The target is a MazG nucleotide pyrophosphohydrolase domain-containing protein, shown here with this sequence: MSLADKMAEATYGAMELIVDELQAAEEKHPGWPSDPIHGTAIMVEEAGKATQAAIDCIYSDGDVERLRRMLARTGAMAVRALVNLEPAEQADNN

The starting design is an antibody Fv: VH: QVQLQQSGAELVKPGASVKLSCTPSGFSFKALSIQWVKQRPEQGLEWIGRIIVSLGQTKYDPKFQGKATITADTSSNTAYLQLSSLTSEDTAVYYCASPDPKKLVVAGFAYWGQGTTVTVSS VL: DIEMTQSPSSLGVSVGEKVTMSCKSSQNLLLNVLKQNLLAWYQQKPGQSPKLLIYWASNRHSGVPDRFTGTGSGTDFTLTISSVKAEDLAVYYCQQYRKKPFTFGAGTKLELK

Structure prediction before any mutation:
Amino acid sequence: MSLADKMAEATYGAMELIVDELQAAEEKHPGWPSDPIHGTAIMVEEAGKATQAAIDCIYSDGDVERLRRMLARTGAMAVRALVNLEPAEQADNN
Amino acid sequence: QVQLQQSGAELVKPGASVKLSCTPSGFSFKALSIQWVKQRPEQGLEWIGRIIVSLGQTKYDPKFQGKATITADTSSNTAYLQLSSLTSEDTAVYYCASPDPKKLVVAGFAYWGQGTTVTVSS
Amino acid sequence: DIEMTQSPSSLGVSVGEKVTMSCKSSQNLLLNVLKQNLLAWYQQKPGQSPKLLIYWASNRHSGVPDRFTGTGSGTDFTLTISSVKAEDLAVYYCQQYRKKPFTFGAGTKLELK
Repeated sequence: MSLADKMAEATYGAMELIVDELQAAEEKHPGWPSDPIHGTAIMVEEAGKATQAAIDCIYSDGDVERLRRMLARTGAMAVRALVNLEPAEQADNN
Repeated sequence: QVQLQQSGAELVKPGASVKLSCTPSGFSFKALSIQWVKQRPEQGLEWIGRIIVSLGQTKYDPKFQGKATITADTSSNTAYLQLSSLTSEDTAVYYCASPDPKKLVVAGFAYWGQGTTVTVSS
Repeated sequence: DIEMTQSPSSLGVSVGEKVTMSCKSSQNLLLNVLKQNLLAWYQQKPGQSPKLLIYWASNRHSGVPDRFTGTGSGTDFTLTISSVKAEDLAVYYCQQYRKKPFTFGAGTKLELK
């Protein structure tokens, strides 16, 4: 079994959840900001929600499905940020 | 290359429950997302829900919430669809299906089981 | 829910004819990050399971003859069979997987004659 096959087996479930959140995010907010600081901040906000969900799972009666959803949403925002980032070759080195 | 083997036909009474099985081969079970699809004569295809096997995470069409329960057993490499409180509306062919797990982005349902006929009659 | 409308419901053709069938969705199926429409076409012959023909609206699945062509974007999609063979007699279903619950069209039945 190739390395690519092993990686697909290891990551398929996480990728499906991330794609679910990409689909939902594009339905609600089809646009993405051009400012890379703003785009990164959107992802950080979701990571904060994921951190809180994790805390709730350990110290309260938190829902692991909410934690999975917030993690997947954080990944989805990272993908959106990467896809919308201008290529380094064409970017001005500010 | 992935094959999905389904359990045999079921004849059941109204009000009972039935549990259908789907056993994949040709790829790691934990790498699969198993979908369930209902087909009634002349009524086409209806997506019931799916399970991401590695995570045990399920999603359902809301109209099957409470009717259908999707599970997976990694010790037997088998996914299940349980249908409860059966009525004549549940008489159908039930398919399990899977996207190609090597396409990391969903690309339709590449693999289908042969179908299991459930008949609900008094 | 996204409604999928297929037309015609049935279609009579002769071997060698070009066939076109329509699938319309109630919502846009484009996923921007992929630049792809999340629409599939399936073929189902009597007594058989569905078989994937086209994914992402226009990509042929492995082993599908090139006489099958998917086109369209957004909400309007077409399956074309350039020269029908007897083995193509089946019901054809479109399916969206852009948004859960995933939904199918009612099918187009292709009949010889």

Every structure and effect described here is a prediction, and none rests on measured binding. Numbering runs sequentially along each chain rather than following an antibody scheme. Binder residues are marked VH or VL, and unmarked residues belong to the target.

The Fv lies along an acidic helix. Near its beginning, VH K102 pairs with D5, while VH S28 and VH A31 rest against E9. In the middle, VH S33 touches Y12 and hydrogen-bonds to E16, VH R50 forms salt bridges with E16 and D20, and CDR-H2 covers G13 and L17. Farther along, VL K100 and VL K99 pair with D20 and E27, and the VL loops make backbone hydrogen bonds to Q23 and E26. Each round is compared with the parent, the best design so far.

Problem 1. What happens when VH S28A in CDR-H1 is combined with VL L31N in CDR-L1?

Solution. The design scores far below the parent and is discarded. VH S28 lies against E9 in the parent, and VL L31 against Q23 and E26, but the variant cannot be placed reliably on the target. Losing either the hydroxyl or the hydrophobic side chain could be responsible.

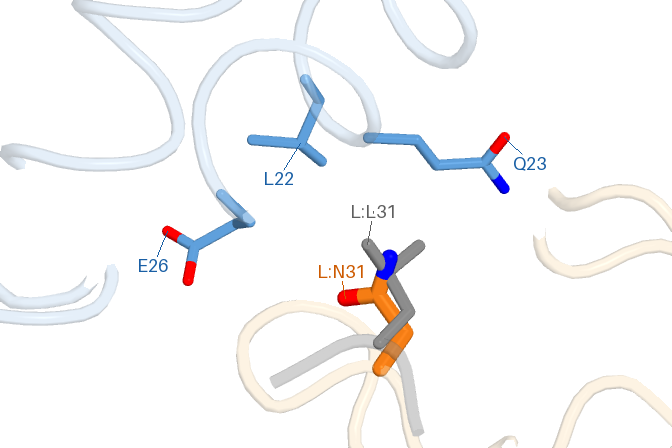
VL L31N beside L22, Q23 and E26, with the old side chain gray, the new one orange and target residues blue. The close-ups each come from a single predicted structure, whose polar contacts are dashed; only those that persist from model to model count as bonds in the text.

Problem 2. How does VH K102G in CDR-H3 fare?

Solution. It scores level with the parent, which stays. Glycine gives up the salt bridge to D5, while VH K30 settles against E9. The charge pair appears dispensable, perhaps because water competes for it at the interface's edge.

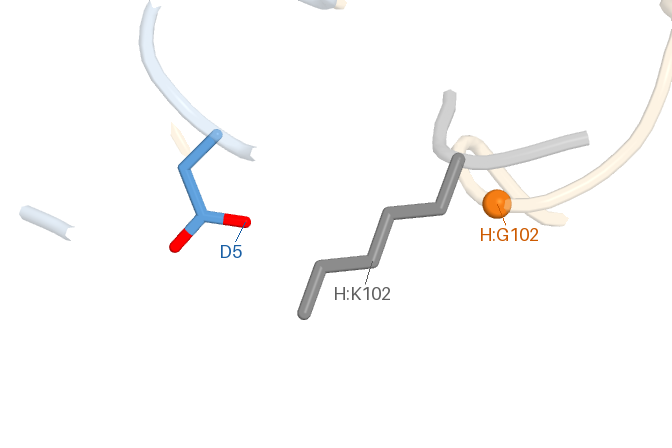
VH K102G with D5.

Problem 3. What is the effect of VH P99G, also in CDR-H3?

Solution. Predicted binding is essentially unchanged, and the parent is retained. Proline only grazes Y12, and glycine makes no lasting contact, so there seems to be little to lose.

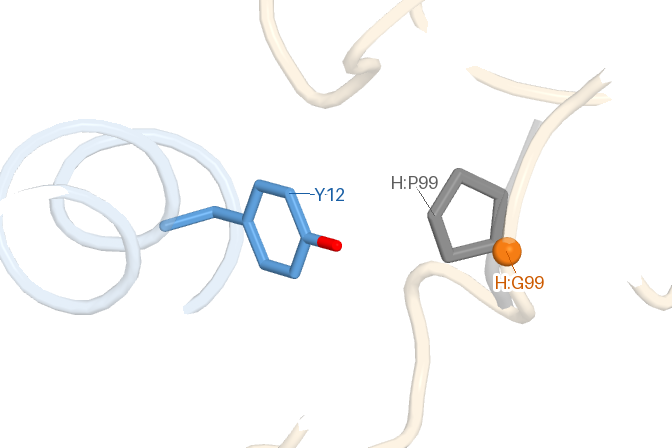
VH P99G with Y12.

Problem 4. How do VH K102H and VL L31M perform together?

Solution. The pair scores much like the parent and is not adopted. Histidine replaces the D5 salt bridge with faint contact at A4 and D5. Methionine, hydrophobic like leucine, keeps Q23 and trades E26 for L22. Meanwhile, VH A31 gains A8 and VH S28 leaves E9. Both changes look tolerable, though opposing effects could cancel.

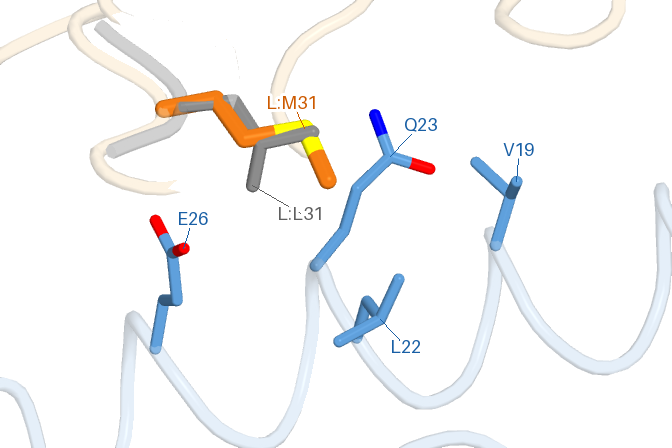
VL L31M with V19, L22, Q23 and E26.

Problem 5. What follows from VL L31I with VL L38R, both in CDR-L1?

Solution. This is a far poorer predicted binder, so the parent stands. VL L31 originally lies against Q23 and E26, and VL L38 brushes Q23, but no dependable arrangement emerges for the variant. Isoleucine's branching near the backbone or arginine's size and charge might disturb the loop; this round cannot separate them.

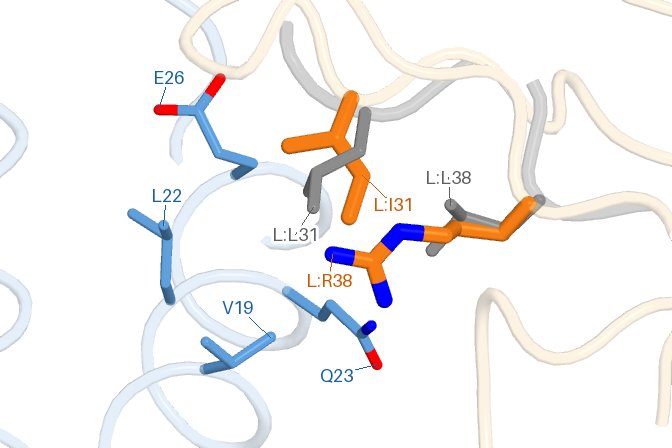
VL L31I and VL L38R with V19, L22, Q23 and E26.

Problem 6. How does VH P99V compare?

Solution. It roughly ties with the parent and is set aside. Valine skims Y12 just as proline does. Since glycine is also tolerated, the proline ring seems unnecessary here.

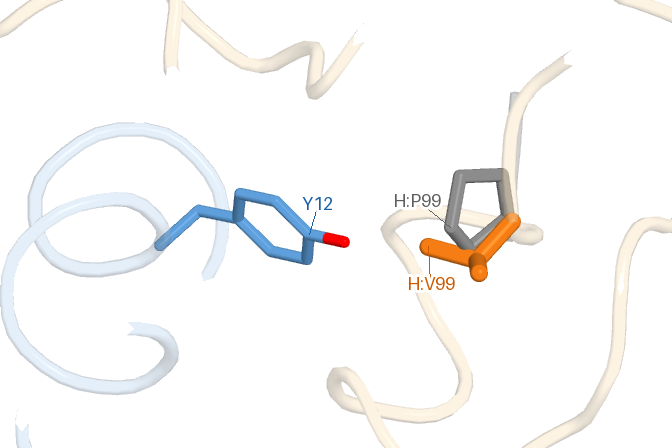
VH P99V with Y12.

Problem 7. What does VL L30N do in CDR-L1?

Solution. The prediction hardly moves, and the parent remains. Both side chains have only marginal contact with E26, which may explain why polarity matters little. VL L38 comes to rest on Q23 without evident benefit.

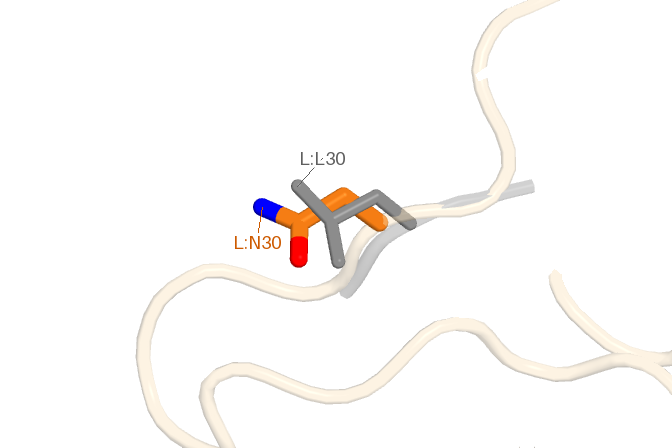
VL L30N, with no target residue near enough to draw.

Problem 8. What is the outcome of VH S33K in CDR-H1?

Solution. It is predicted to impair binding and is rejected. Serine touches Y12 and hydrogen-bonds to E16. Lysine instead forms a salt bridge with E16, while VH R50 loses its own bridge to that residue. A long cation probably crowds a site that already has a positive partner.

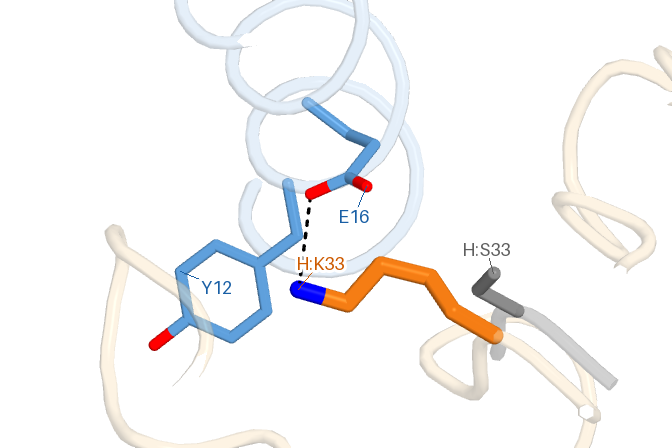
VH S33K with Y12 and E16.

Problem 9. How does VH K103L in CDR-H3 turn out?

Solution. It scores about even, leaving the parent in place. Leucine, like lysine, scarcely reaches Y12, so its hydrophobic surface seems to go unused. VH Q57 slips away from L17 at no apparent cost.

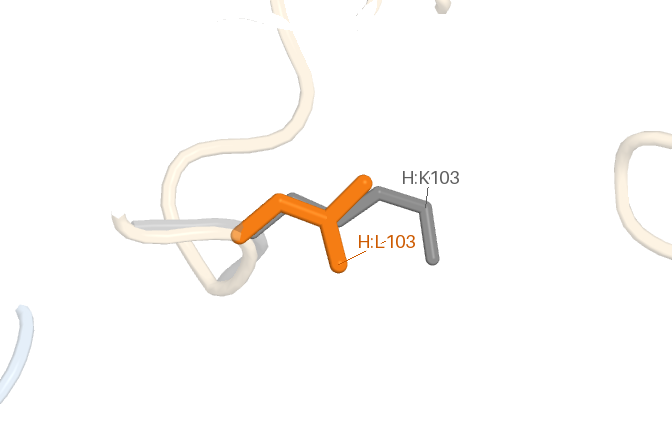
VH K103L, with no target residue within drawing range.

Problem 10. What results from VH S33R together with VH L104N in CDR-H3?

Solution. The pair is predicted to destabilize the complex and is dropped. Arginine exchanges serine's Y12 contact and E16 hydrogen bond for packing and a salt bridge at E16. VH 104 only brushes M15, before and after. The resemblance to VH S33K suggests crowding again, although asparagine may contribute.

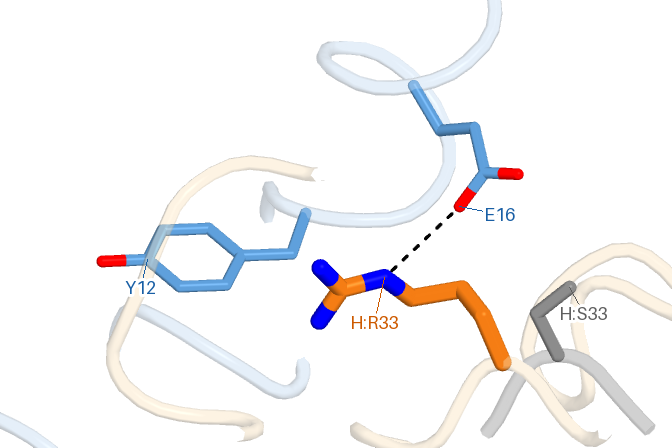
VH S33R with Y12 and E16.

Problem 11. What does VH L55F do in CDR-H2?

Solution. It is predicted to improve binding and becomes the parent. Leucine covers G13 and L17, and phenylalanine extends that coverage to A14 and R68. Glycine and alanine leave a shallow patch on the helix that a flat ring plausibly fills better. The gain comes despite VH S33 leaving Y12, VH Q57 loosening from L17, and VL R98 losing a backbone hydrogen bond to Q23.

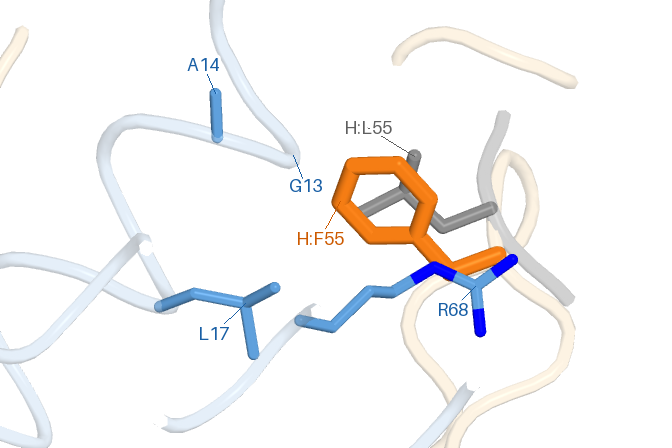
VH L55F with G13, A14, L17 and R68.

Problem 12. How does VL L30H fare?

Solution. It scores alongside the parent and is not kept. Leucine's slight contact with E26 disappears with histidine. As with asparagine, the result suggests that this side chain contributes little.

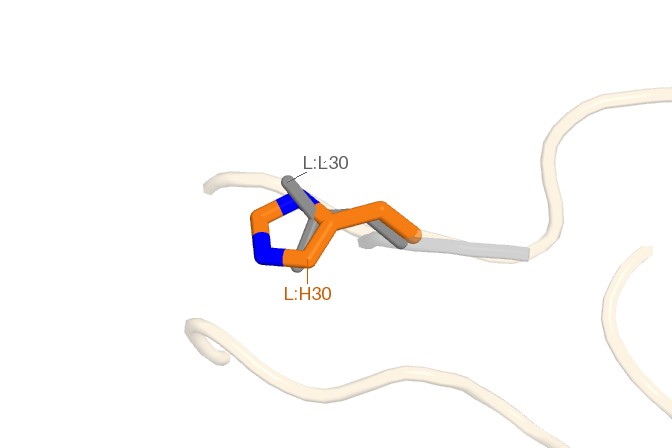
VL L30H, with no target residue close enough to show.

Problem 13. What is the effect of VH F55Y?

Solution. Predicted binding holds steady, so phenylalanine stays. Tyrosine covers the same G13, A14, L17 and R68 patch and adds a hydrogen bond to the A14 backbone. That bond may only repay the cost of taking the hydroxyl out of water, leaving the ring as the useful feature.

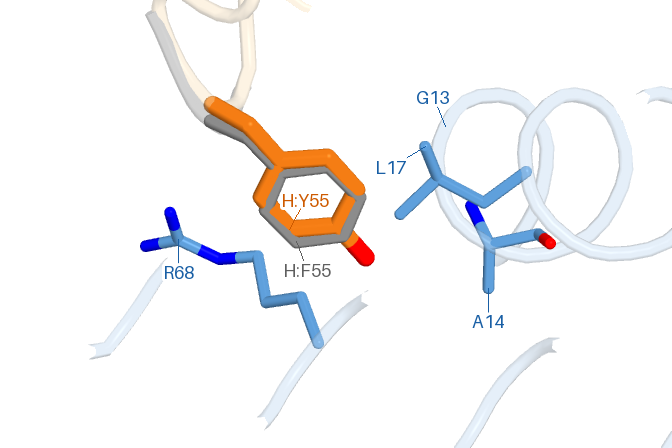
VH F55Y with G13, A14, L17 and R68.

Problem 14. What happens with VH V105P in CDR-H3?

Solution. The variant scores above the parent and replaces it. Valine rests on V19, whereas proline fits against Y12, M15, E16 and V19, spanning two helical turns. Its compact ring probably suits the groove among these side chains, and it may also steady the loop.

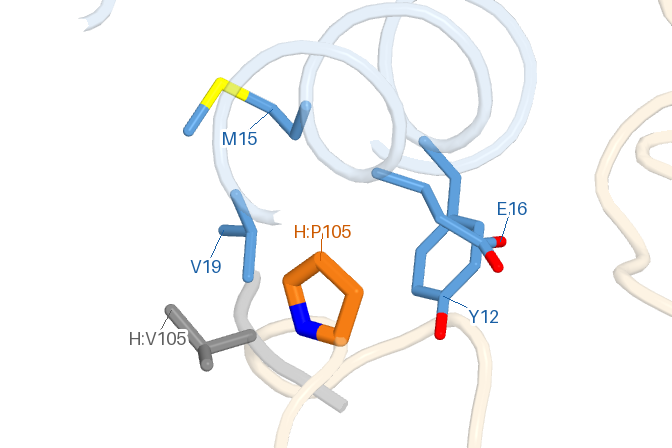
VH V105P with Y12, M15, E16 and V19.

Problem 15. How does VH K102L perform with VL Y97L in CDR-L3?

Solution. Together they are predicted to stabilize the complex, and both are carried forward. VH L102 trades the D5 salt bridge for nonpolar contact with A4. VL L97 keeps the hydrogen bond to Q23, which uses its backbone. Elsewhere, VH K30 gains E9, VH A31 gains A8 and VH V106 gains V19, while VL R98 stops packing against Q23. Closer seating of VH may explain the gain, but neither change can be credited alone.

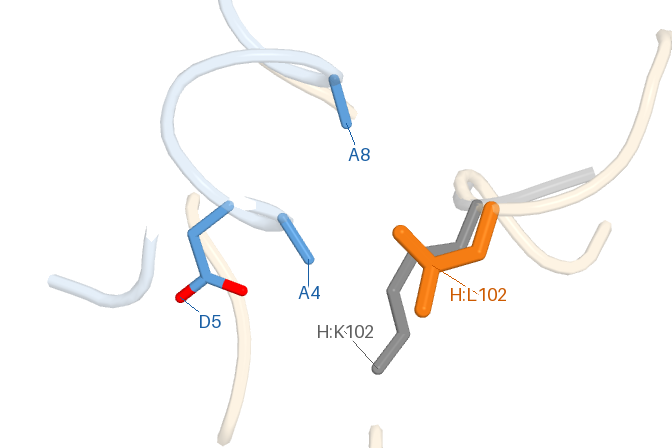
VH K102L with A4, D5 and A8.

Problem 16. What does VH K30L do in CDR-H1?

Solution. It is a comparable predicted binder, and the parent continues. Leucine lies against E9 as lysine does, suggesting that this contact needs no positive charge.

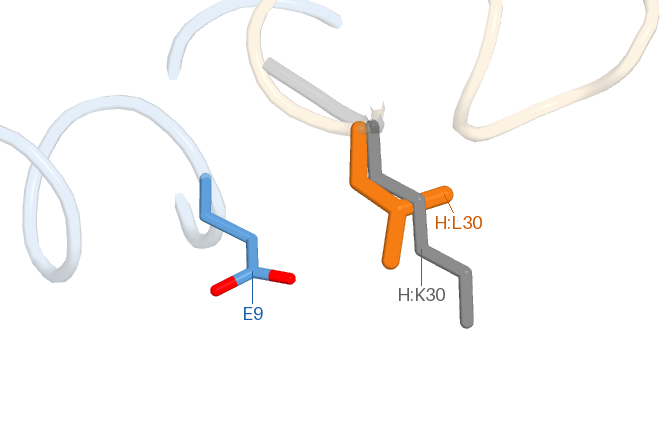
VH K30L with E9.

Problem 17. What if VH K30L is paired with VH Q57N in CDR-H2?

Solution. There is no clear predicted difference, and neither change is kept. Leucine again preserves the E9 contact. Glutamine grazes L17 and E65, while the shorter asparagine hydrogen-bonds to E65. That bond may be too exposed to add much.

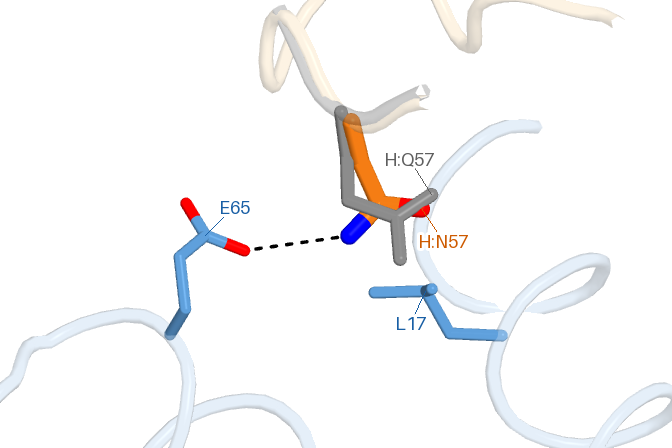
VH Q57N with L17 and E65.

Problem 18. How does VL L34F in CDR-L1 compare?

Solution. It scores about the same as the parent, which is retained. Leucine has no consistent target contact, whereas phenylalanine reaches V19, and VL V33 picks up R80. The contacts do not explain why this extra packing brings no gain.

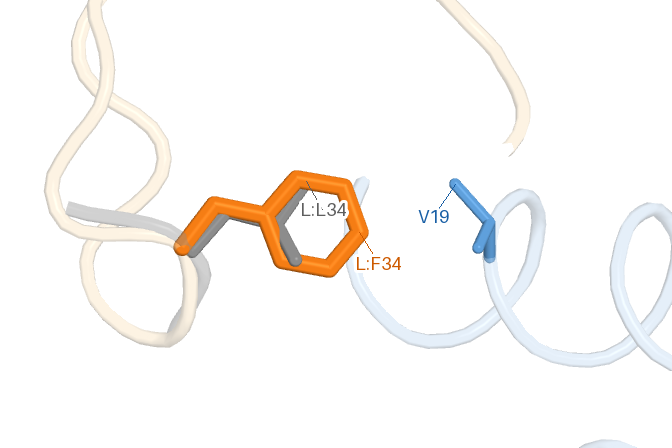
VL L34F with V19.

The best design comes from round 15 and carries VH L55F, VH K102L, VH V105P and VL Y97L. It scores far above the start, with a confidently modelled interface: VH: QVQLQQSGAELVKPGASVKLSCTPSGFSFKALSIQWVKQRPEQGLEWIGRIIVSFGQTKYDPKFQGKATITADTSSNTAYLQLSSLTSEDTAVYYCASPDPLKLPVAGFAYWGQGTTVTVSS VL: DIEMTQSPSSLGVSVGEKVTMSCKSSQNLLLNVLKQNLLAWYQQKPGQSPKLLIYWASNRHSGVPDRFTGTGSGTDFTLTISSVKAEDLAVYYCQQLRKKPFTFGAGTKLELK

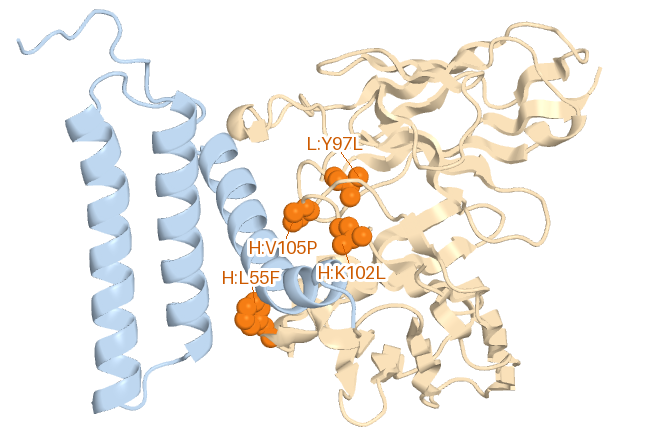
The final complex, with the target pale blue, the binder pale orange and side chains differing from the start as orange spheres.

The predictions favor close, largely nonpolar packing along this acidic helix. The clearest preferences are an aromatic ring at VH 55 over G13, A14, L17 and R68, and proline at VH 105 against Y12, M15, E16 and V19. Leucines at VH 102 and VL 97 are favored as a pair.

Around these, the modelled interface keeps small, polar VH S33 beside E16, VH I52 against the helix, and positive side chains at VH 50, VL 99 and VL 100 facing E16, D20 and E27. Backbone hydrogen bonds from VL 32, 33, 97 and 98 hold E26 and Q23. These features mostly go untested individually. Leucine or methionine is the safer choice at VL 31, while VH 30, VH 99, VH 103 and VL 30 tolerate the alternatives tried.

The predictions argue against long cations at VH 33, and against pairing VH S28A with VL L31N or VL L31I with VL L38R. An extra salt bridge, hydrogen bond or nonpolar contact does not by itself make a better predicted binder.